# Case study: a two-helix minibinder against MltG

The target is the bacterial endolytic transglycosylase MltG, shown here as a sequence that may be one domain of it. Every structure and every outcome below was computed; none was measured.

Target sequence: MVKKLPVDQQKDLSLHQIVTLASIIEKETGAAYERPFIAGVFLNRLQKKMRLQSDPTVIYGIEGFNGNITKNDLRRPTPYNTYVISGLPPGPICSPGKEALEAVLFPAETRALYFVSRNDGTHTFSNSLKEHNRAVRKYQKRVKRENKK

Starting binder: QPSSSEEERRYEAEYKRELLEILLEKLIKLLKKSKGGSDDDSKKIKKKIKRLIKLILYLLFNQ

Computed backbone of the complex, before any changes:
Amino acid sequence: MVKKLPVDQQKDLSLHQIVTLASIIEKETGAAYERPFIAGVFLNRLQKKMRLQSDPTVIYGIEGFNGNITKNDLRRPTPYNTYVISGLPPGPICSPGKEALEAVLFPAETRALYFVSRNDGTHTFSNSLKEHNRAVRKYQKRVKRENKK
Amino acid sequence: QPSSSEEERRYEAEYKRELLEILLEKLIKLLKKSKGGSDDDSKKIKKKIKRLIKLILYLLFNQ
């Protein structure tokens, strides 16, 4: 049995919320094939009432962003910062394209709750915090840091 | 009439249209697959078609 989207999540999301989530996905990756998986992670988090913790939503609130997200930025209580707020921001952070909208409507079937950059434009997806922390050590802590943390 | 209210309605209509186009394109693809599949595949595809039509009707009549 394949479950493309939870019916409740599709029915519970307004048009505005679909566009808002798609805008976050638009900013999370440039890799077209990953958009459905990233949508799946965010929808799983919403269903489990986990914070989205999306870096683009932090950046959106920063005037004159210089390329680095600091620990203070992650904690700043802006209305858009999904490290602080629960659920979706109050509105879109960009104009999402067709593929991001499709990804919200037709997400990948996954139980993943985490993803982390491989630093090549793609991501690794994980179902648990333990798996996620291993991936973070592999791709983020032993590879060149980009002054993001 | 406030122009910001009209702009909001246009904005929502634009995305509603884009979402409907996405859903209709998917529906056309599923209908084509239902012509060429086995009986089991046809049942699964018909289920997907029914859910997709419900979503399209929802978008048409709930905003």
């Amino acid at each position: 049995m394949v479950k493309k989207l939870p019916v409740d999540q599709q029915k519970d999301l307004s048009l505005h919320q679909i566009v808002t989530l798609a805008s976050i996905i638009e900013k999370e990756t440039g890799a077209a094939y990953e958009r459905p998986f990233i949508a799946g992670v965010f929808l799983n988090r919403l269903q489990k009432k986990m914070r989205l913790q999306s870096d683009p939503t932090v950046i959106y609130g920063i005037e004159g962003f210089n390329g680095n997200i600091t620990k203070n930025d992650l904690r700043r209580p802006t209305p858009y910062n999904t490290y602080v707020i629960s659920g979706l921001p109050p509105g879109p952070i960009c104009s999402p394209g067709k593929e991001a909208l499709e990804a919200v409507l037709f997400p990948a079937e996954t139980r993943a709750l985490y993803f982390v950059s491989r630093n090549d434009g793609t991501h690794t997806f994980s179902n648990s915090l333990k798996e996620h922390n291993r991936a973070v050590r592999k791709y983020q802590k032993r590879v060149k840091r980009e002054n993001k943390k | 009439q406030p122009s910001s209210s009209e702009e909001e309605r246009r904005y929502e209509a634009e995305y509603k249209r884009e979402l409907l186009e996405i859903l209709l394109e998917k529906l056309i693809k599923l209908l084509k697959k239902s012509k060429g599949g086995s009986d089991d595949d046809s049942k699964k595809i018909k289920k997907k078609i029914k859910r997709l039509i419900k979503l399209i009707l929802y978008l048409l009549f709930n905003q």

## E12->P, E25->R and L55->W

For E12->P, E25->R and L55->W together, predicted binding to the target was lower. The starting design therefore stayed the current lead. In it, E12 and E25 sat on helix 1: E12 lay against the target's L15, and E25 paired with the target's K98 while sitting near the like-charged E102. L55, on helix 2, only grazed the target's L105. The variant's own placement was too uncertain to read. Proline tends to disrupt helices, which may have contributed, but the three changes cannot be separated.

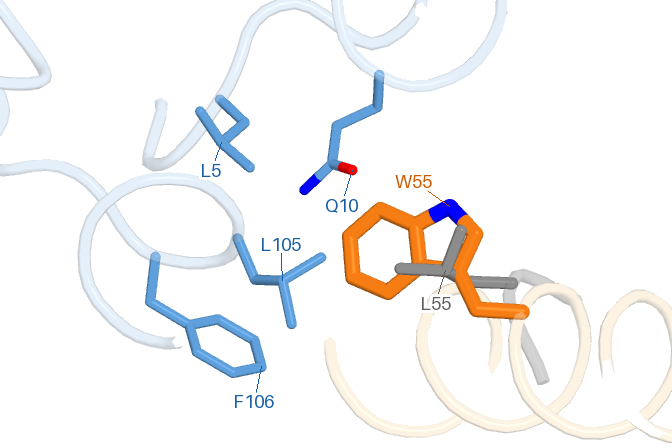
Close-up of L55->W laid onto the earlier design's pose, with the old side chain gray, the new one orange and the target's L5, Q10, L105 and F106 blue. Only one of the repeated predictions is pictured each time, with dashes for its possible hydrogen bonds; a bond that most other predictions lack is treated as absent in the text.

## L19->V, I22->S and Q63->R

If L19->V, I22->S and Q63->R were engineered into this binder, the target was predicted to find it a far looser partner. The current lead did not change. Its L19 nestled among the target's L15, I18, L101 and L105, and its I22 covered K98, L101, E102 and L105. Q63, in the loop at the chain's end, had no lasting contact. No trustworthy arrangement emerged for the variant. A likely factor is that serine, small and polar, suited this greasy surface less well than isoleucine.

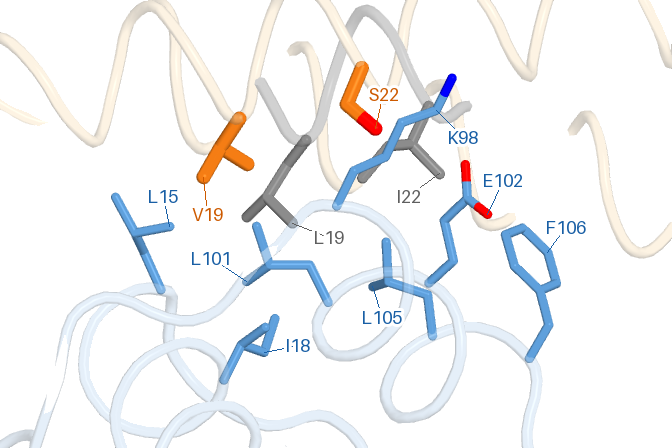
Close-up of L19->V and I22->S beside the target's L15, I18, K98, L101, E102, L105 and F106.

## E25->D, L52->E and Y58->F

The E25->D, L52->E, Y58->F variant was compared with the current lead, and its predicted binding was judged worse. The lead was kept. D25 held the salt bridge to the target's K98, and E52, on helix 2, still lay against the target's F106, as L52 had. F58, also on helix 2, gained contact with the target's K4, L5 and P6, where Y58 had made none that lasted. The contact changes alone do not explain the drop. One possibility is that a charged glutamate was a poorer neighbor for F106 than leucine.

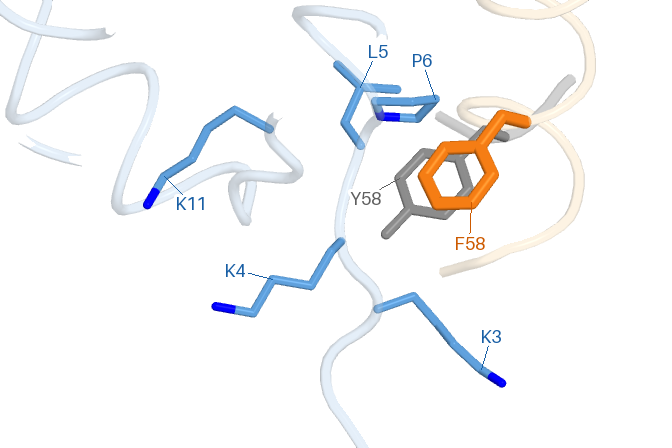
Close-up of Y58->F with the target's K3, K4, L5, P6 and K11.

## E12->Q, K16->R and L23->Y

For E12->Q, K16->R and L23->Y in combination, predicted binding to the target was far lower. The current lead carried on unaltered. All three positions lie on helix 1. E12 and K16 both rested on the target's L15, while L23 filled a spot beside the target's L105 and F106. The variant's contacts could not be assigned with confidence. Tyrosine is bulkier than leucine and carries a polar hydroxyl, so it may have fitted poorly at position 23, though the other two changes may also have mattered.

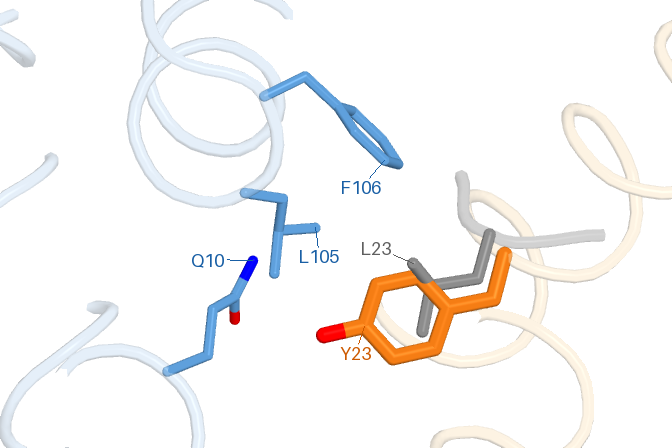
Close-up of L23->Y laid onto the earlier design's pose, with the target's Q10, L105 and F106.

## L19->V, I22->Q and E25->D

If L19->V, I22->Q and E25->D were built in together, the target was predicted to find the binder a much looser partner. The current lead stood. This trio touched the middle of helix 1, where L19 and I22 met the target's hydrophobic patch and E25 paired with the target's K98. The new side chains had no reliable placement. Glutamine is about as long as isoleucine but polar, so a mismatch with L101 and L105 is a reasonable inference, not an isolated cause.

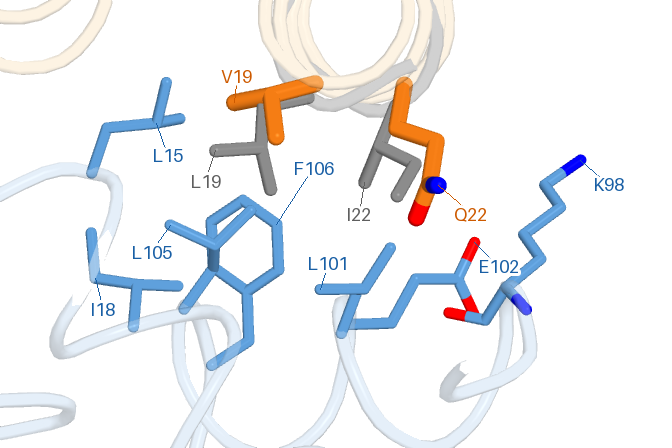
Close-up of L19->V and I22->Q laid onto the earlier design's pose, with the target's L15, I18, K98, L101, E102, L105 and F106.

## Y11->I

The Y11->I variant was set against the current lead, and its predicted binding was judged about equivalent. The change was not carried forward. Y11, on helix 1, had only brushed the target's S95, and I11 made no lasting contact at all. With so little interaction to lose, a near-neutral result is unsurprising.

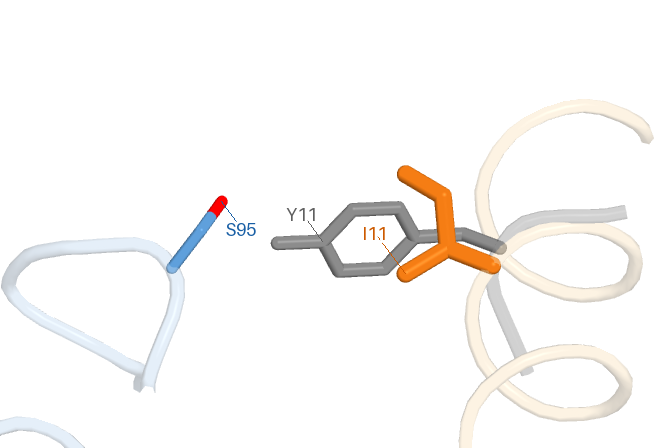
Close-up of Y11->I near the target's S95.

## E18->K, L19->G and L55->A

For E18->K, L19->G and L55->A together, predicted binding to the target was far lower. The current lead was retained. On helix 1, E18 had leaned on the target's L101, and L19 had packed against L15, I18, L101 and L105. L55, on helix 2, had skimmed L105. The variant's interface could not be resolved. Glycine has no side chain to fill the space leucine occupied and also loosens helices, so L19->G probably hurt, but the trio was never split.

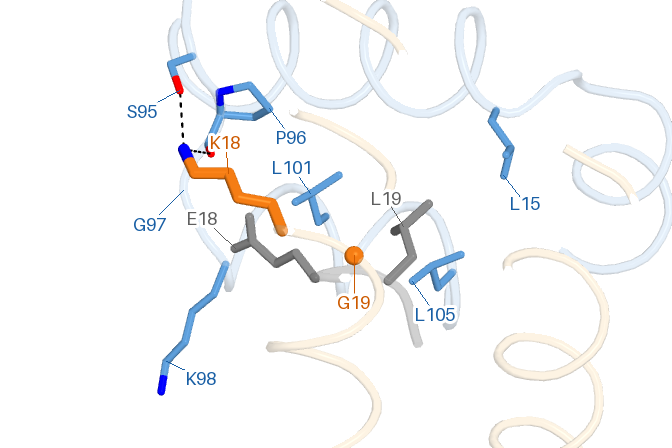
Close-up of E18->K and L19->G with the target's L15, S95, P96, G97, K98, L101 and L105.

## E12->F, K47->R and K48->Q

If E12->F, K47->R and K48->Q were engineered into this binder, the target was predicted to find it a tighter partner. All three changes were carried forward. E12 had touched only the target's L15; F12 packed on L15, H16, V19 and P92. Positions 47 and 48, on helix 2, met nothing on the target before or after. Nearby, Y11 gained a hydrogen bond to S95 and Y15 one to the backbone of P96, while L19 lost its contact with L15. The broad, nonpolar ring of phenylalanine plausibly suited this patch better than a charged glutamate.

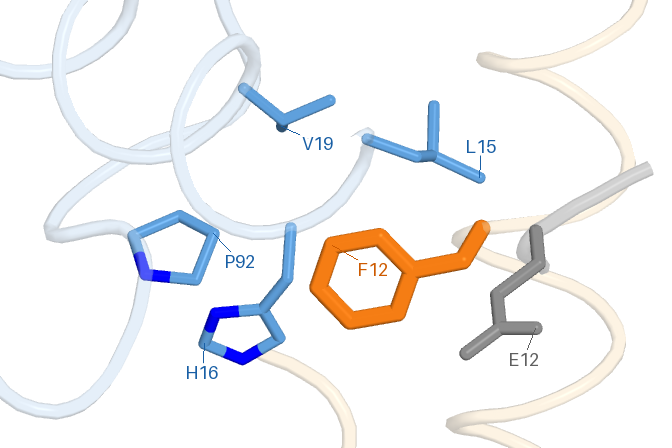
Close-up of E12->F with the target's L15, H16, V19 and P92.

## L19->I

The L19->I variant was weighed against the current lead, and its predicted binding was judged better. I19 joined the lead. This was a lone change, so the predicted gain belongs to it. Yet I19 packed on the same target residues as L19 had: I18, L101 and L105. The two side chains are equal in size and greasiness and differ only in branching, and the contacts do not show why that helped.

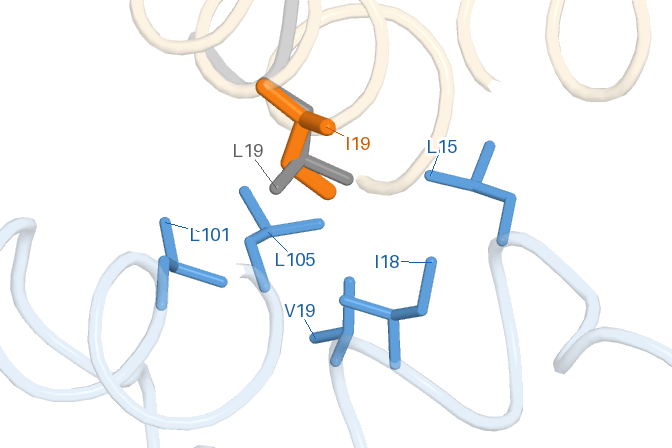
Close-up of L19->I with the target's L15, I18, V19, L101 and L105.

## Y11->V, I22->H and R51->L

For Y11->V, I22->H and R51->L as a set, predicted binding to the target was far lower. The current lead was left as it was. By now Y11 held a hydrogen bond to the target's S95, which valine's side chain cannot make. I22 still covered K98, L101, E102 and L105, and R51, on helix 2, had no steady partner. The variant's pose was unreliable. Putting polar histidine in place of isoleucine may have weakened the hydrophobic center, though the blame cannot be apportioned.

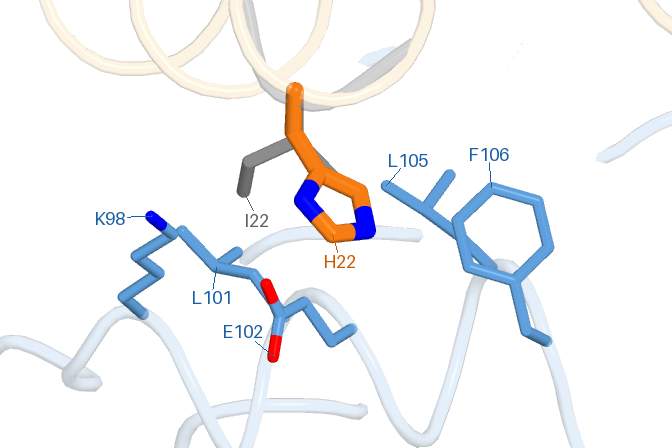
Close-up of I22->H laid onto the earlier design's pose, with the target's K98, L101, E102, L105 and F106.

## L23->A, K26->A and L59->A

If L23->A, K26->A and L59->A were introduced together, the target was predicted to find the binder a far looser partner. None was kept. A23 lost the contacts L23 had made with the target's L105 and F106, whereas A26 still touched F106. On helix 2, A59 lost a light brush with L15 and I18. Elsewhere, Y15 exchanged its bond to the P96 backbone for one to S95, Y11 lost its bond to S95, and I19 drew away from L105. New contacts from L55 to L105 and Y58 to L15 evidently did not compensate. Alanine is probably too short to fill leucine's place.

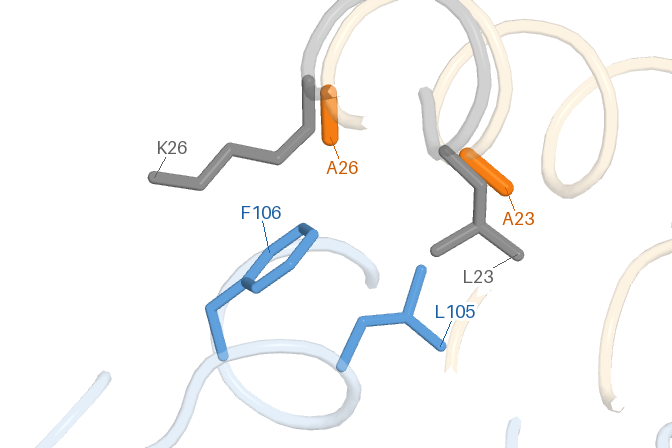
Close-up of L23->A and K26->A with the target's L105 and F106.

## Q1->G

The Q1->G variant was measured only by prediction against the current lead, and its binding was judged about equivalent. The lead kept Q1. This residue sits in the loose start of the chain and had no lasting contact with the target, and neither did G1. A change this far from the interface had little to disturb.

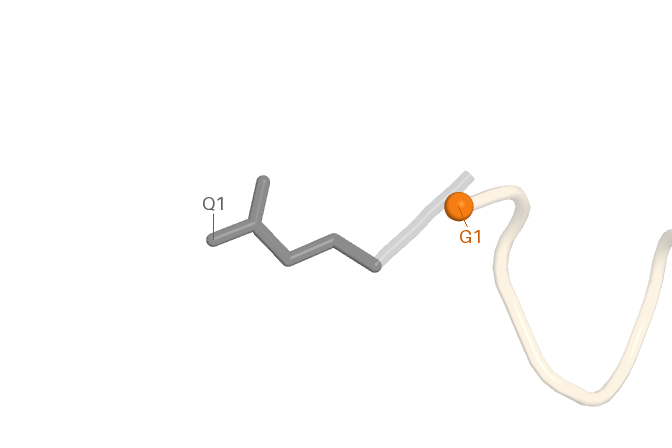
Close-up of Q1->G, with the old binder laid onto the new pose and no target residue near enough to draw.

## Y15->D, I19->F and Y58->W

For Y15->D, I19->F and Y58->W combined, predicted binding to the target was far lower. The current lead persisted. Y15, on helix 1, had packed on the target's V19, S95, P96 and L101 and bonded to the P96 backbone. I19 had sat against I18, L101 and L105, and Y58, on helix 2, against D12. The variant's new contacts could not be trusted. Aspartate is small and charged, a likely poor replacement for an aromatic ring among V19, P96 and L101, but the larger side chains at 19 and 58 may have contributed.

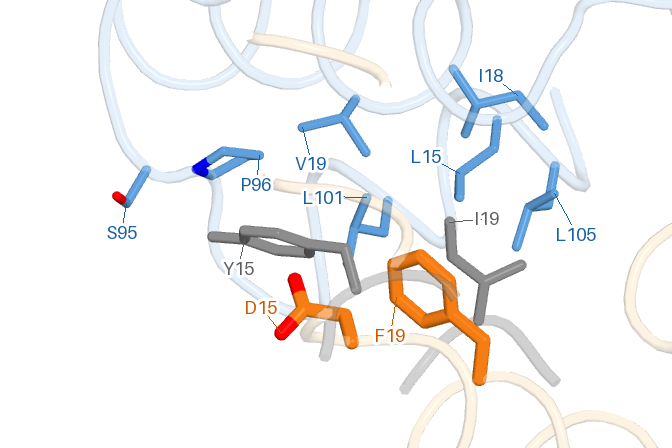
Close-up of Y15->D and I19->F laid onto the earlier design's pose, with the target's L15, I18, V19, S95, P96, L101 and L105.

## E18->K, R51->K and Y58->F

If E18->K, R51->K and Y58->F were made together, the target was predicted to find the binder a looser partner. The lead was not updated. K18 only grazed the target's L101, where E18 had packed. K51 gained a salt bridge with D8, and F58 left D12 for K4. Y11 swapped its bond to S95 for contacts with H16 and P92, while F12 lost V19 and P92. The reduced packing around F12 fits the lower prediction, but no single change can be held responsible.

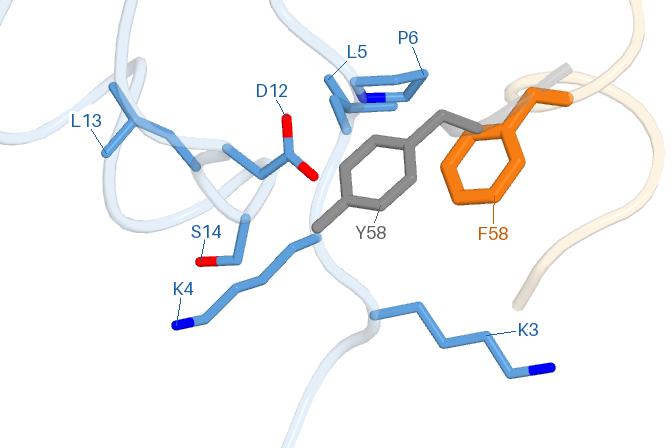
Close-up of Y58->F with the target's K3, K4, L5, P6, D12, L13 and S14.

## K54->R, Y58->M and L59->I

The K54->R, Y58->M, L59->I variant was tested computationally against the current lead, and its predicted binding was judged better. All three changes, on helix 2, were carried forward. R54 formed a salt bridge with the target's D12, where K54 had no steady contact. M58 only skimmed D12, L13 and S14, and I59 only brushed I18. I22 also reached F106, and R51 bonded to the backbone of L105, while E25 lost its salt bridge with K98. The new pairing of opposite charges at D12 is a plausible contributor, not a proven one.

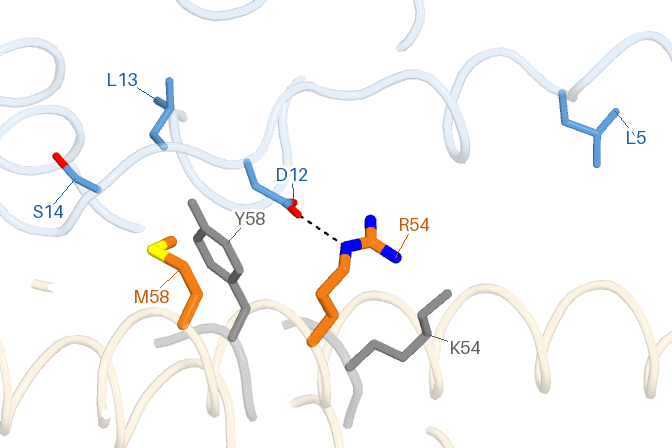
Close-up of K54->R and Y58->M with the target's L5, D12, L13 and S14.

## Y11->R, E18->R and R54->N

For Y11->R, E18->R and R54->N together, predicted binding to the target was lower. The current lead remained in place. R11 lost the hydrogen bonds Y11 had made to the target's S95 and the backbone of C94. R18 merely grazed P96, G97 and K98 instead of packing on L101, and N54 lost the salt bridge with D12. E25 regained its pairing with K98, but I19 lost I18 and I22 lost F106. Uncharged asparagine cannot replace arginine's ionic pairing, which may explain part of the decline.

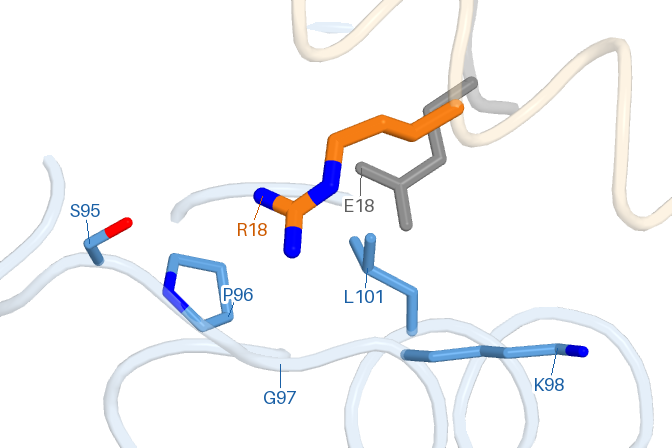
Close-up of E18->R with the target's S95, P96, G97, K98 and L101.

## K29->M, D39->G and F61->A

If K29->M, D39->G and F61->A were engineered in, the target was predicted to find the binder an essentially unchanged partner. The lead kept its original residues. None of the three positions, one on helix 1 and two on helix 2, had a steady contact with the target before or after. The only listed gain was a backbone-to-backbone hydrogen bond between Q63 and the target's L15. Their distance from the interface fits the neutral result.

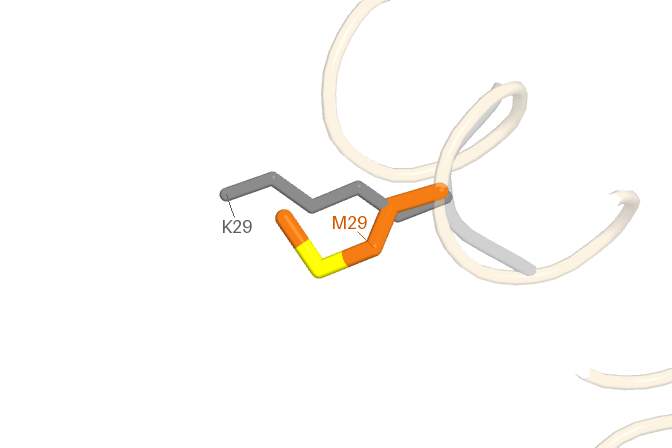
Close-up of K29->M, with no target residue near enough to draw.

## F12->Y, Y15->F and R51->A

The F12->Y, Y15->F, R51->A variant was compared with the current lead, and its predicted binding was judged worse. The lead held. Y12 kept the packing of F12 and added a hydrogen bond to the target's H16. F15 kept its packing but lost the bond to the P96 backbone. A51 gave up R51's bonds to Q10 and the backbone of L105, merely brushing L5, V7 and D8. I19 also lost I18, and I22 lost L101. The missing polar contacts at 15 and 51 probably outweighed the one gained at 12.

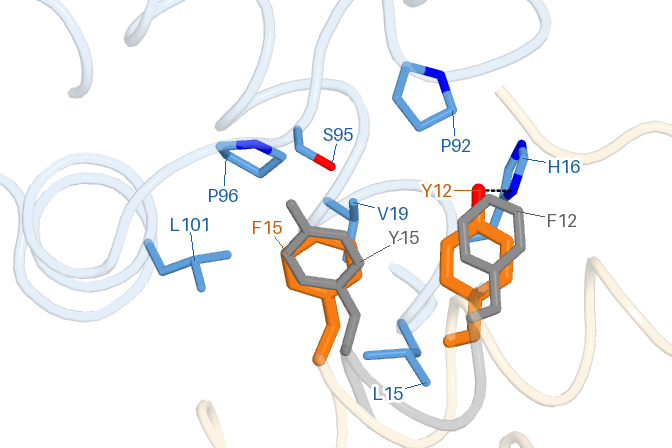
Close-up of F12->Y and Y15->F with the target's L15, H16, V19, P92, S95, P96 and L101.

## F12->Y, K16->R and E18->R

For F12->Y, K16->R and E18->R together, predicted binding to the target was about steady. The changes were not adopted. Y12 packed on the same target residues as F12, and R16 stayed against L15. R18 traded L101 for a light touch on P96, while I59 gained contact with L15. Tyrosine keeps the aromatic ring and arginine keeps lysine's positive charge, which may be why the set was tolerated.

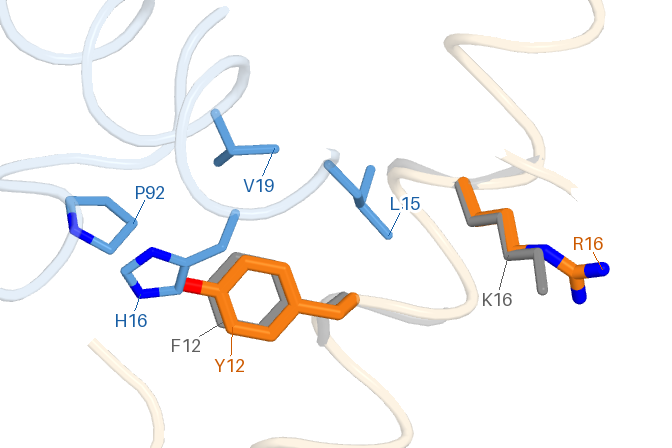
Close-up of F12->Y and K16->R with the target's L15, H16, V19 and P92.

## The overall best design

The best design carried E12->F, L19->I, K47->R, K48->Q, K54->R, Y58->M and L59->I. It was predicted to bind far better than the starting binder.

Final binder: QPSSSEEERRYFAEYKREILEILLEKLIKLLKKSKGGSDDDSKKIKRQIKRLIRLILMILFNQ

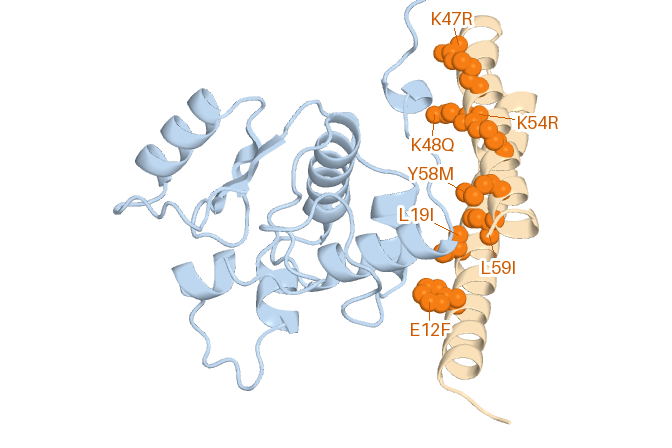
The whole final complex, with the target pale blue, the binder pale orange and the side chains that differ from the start shown as orange spheres.

## What this target wants from a binder

The predictions favor a helix 1 that presents a continuous hydrophobic face. Positions 19, 22 and 23 lie at its center, against the target's I18, L101, L105 and F106. Isoleucine at 19 has the clearest support, because it was tried alone. Isoleucine at 22 and leucine at 23 are best kept: serine, glutamine or histidine at 22, and tyrosine or alanine at 23, all appeared in much weaker predicted variants, though always with other changes.

At position 12, the predictions favor an aromatic side chain over L15, H16, V19 and P92. Phenylalanine came in with the improved set, and tyrosine kept the same packing. Position 15 seems to want tyrosine, whose ring packs on V19, P96 and L101 while its hydroxyl allows hydrogen bonding; aspartate and phenylalanine both fared worse in company. Tyrosine at 11 became more useful once it bonded near S95, although losing it from the starting design cost little.

On helix 2, arginine at 54 is favored for its pairing with D12, and arginine at 51 for its bonds to Q10 and the backbone of L105. Leucine at 52 is the safer choice against F106. Each of these rests on grouped changes.

The main things to avoid are polar or undersized side chains in the hydrophobic center and the loss of polar partners at its edges. Position 18 remains unsettled: lysine or arginine there accompanied weaker predictions, yet arginine was also tolerated in one set. Positions far from the target, such as 1, 29, 39 and 61, offer freedom but little predicted gain.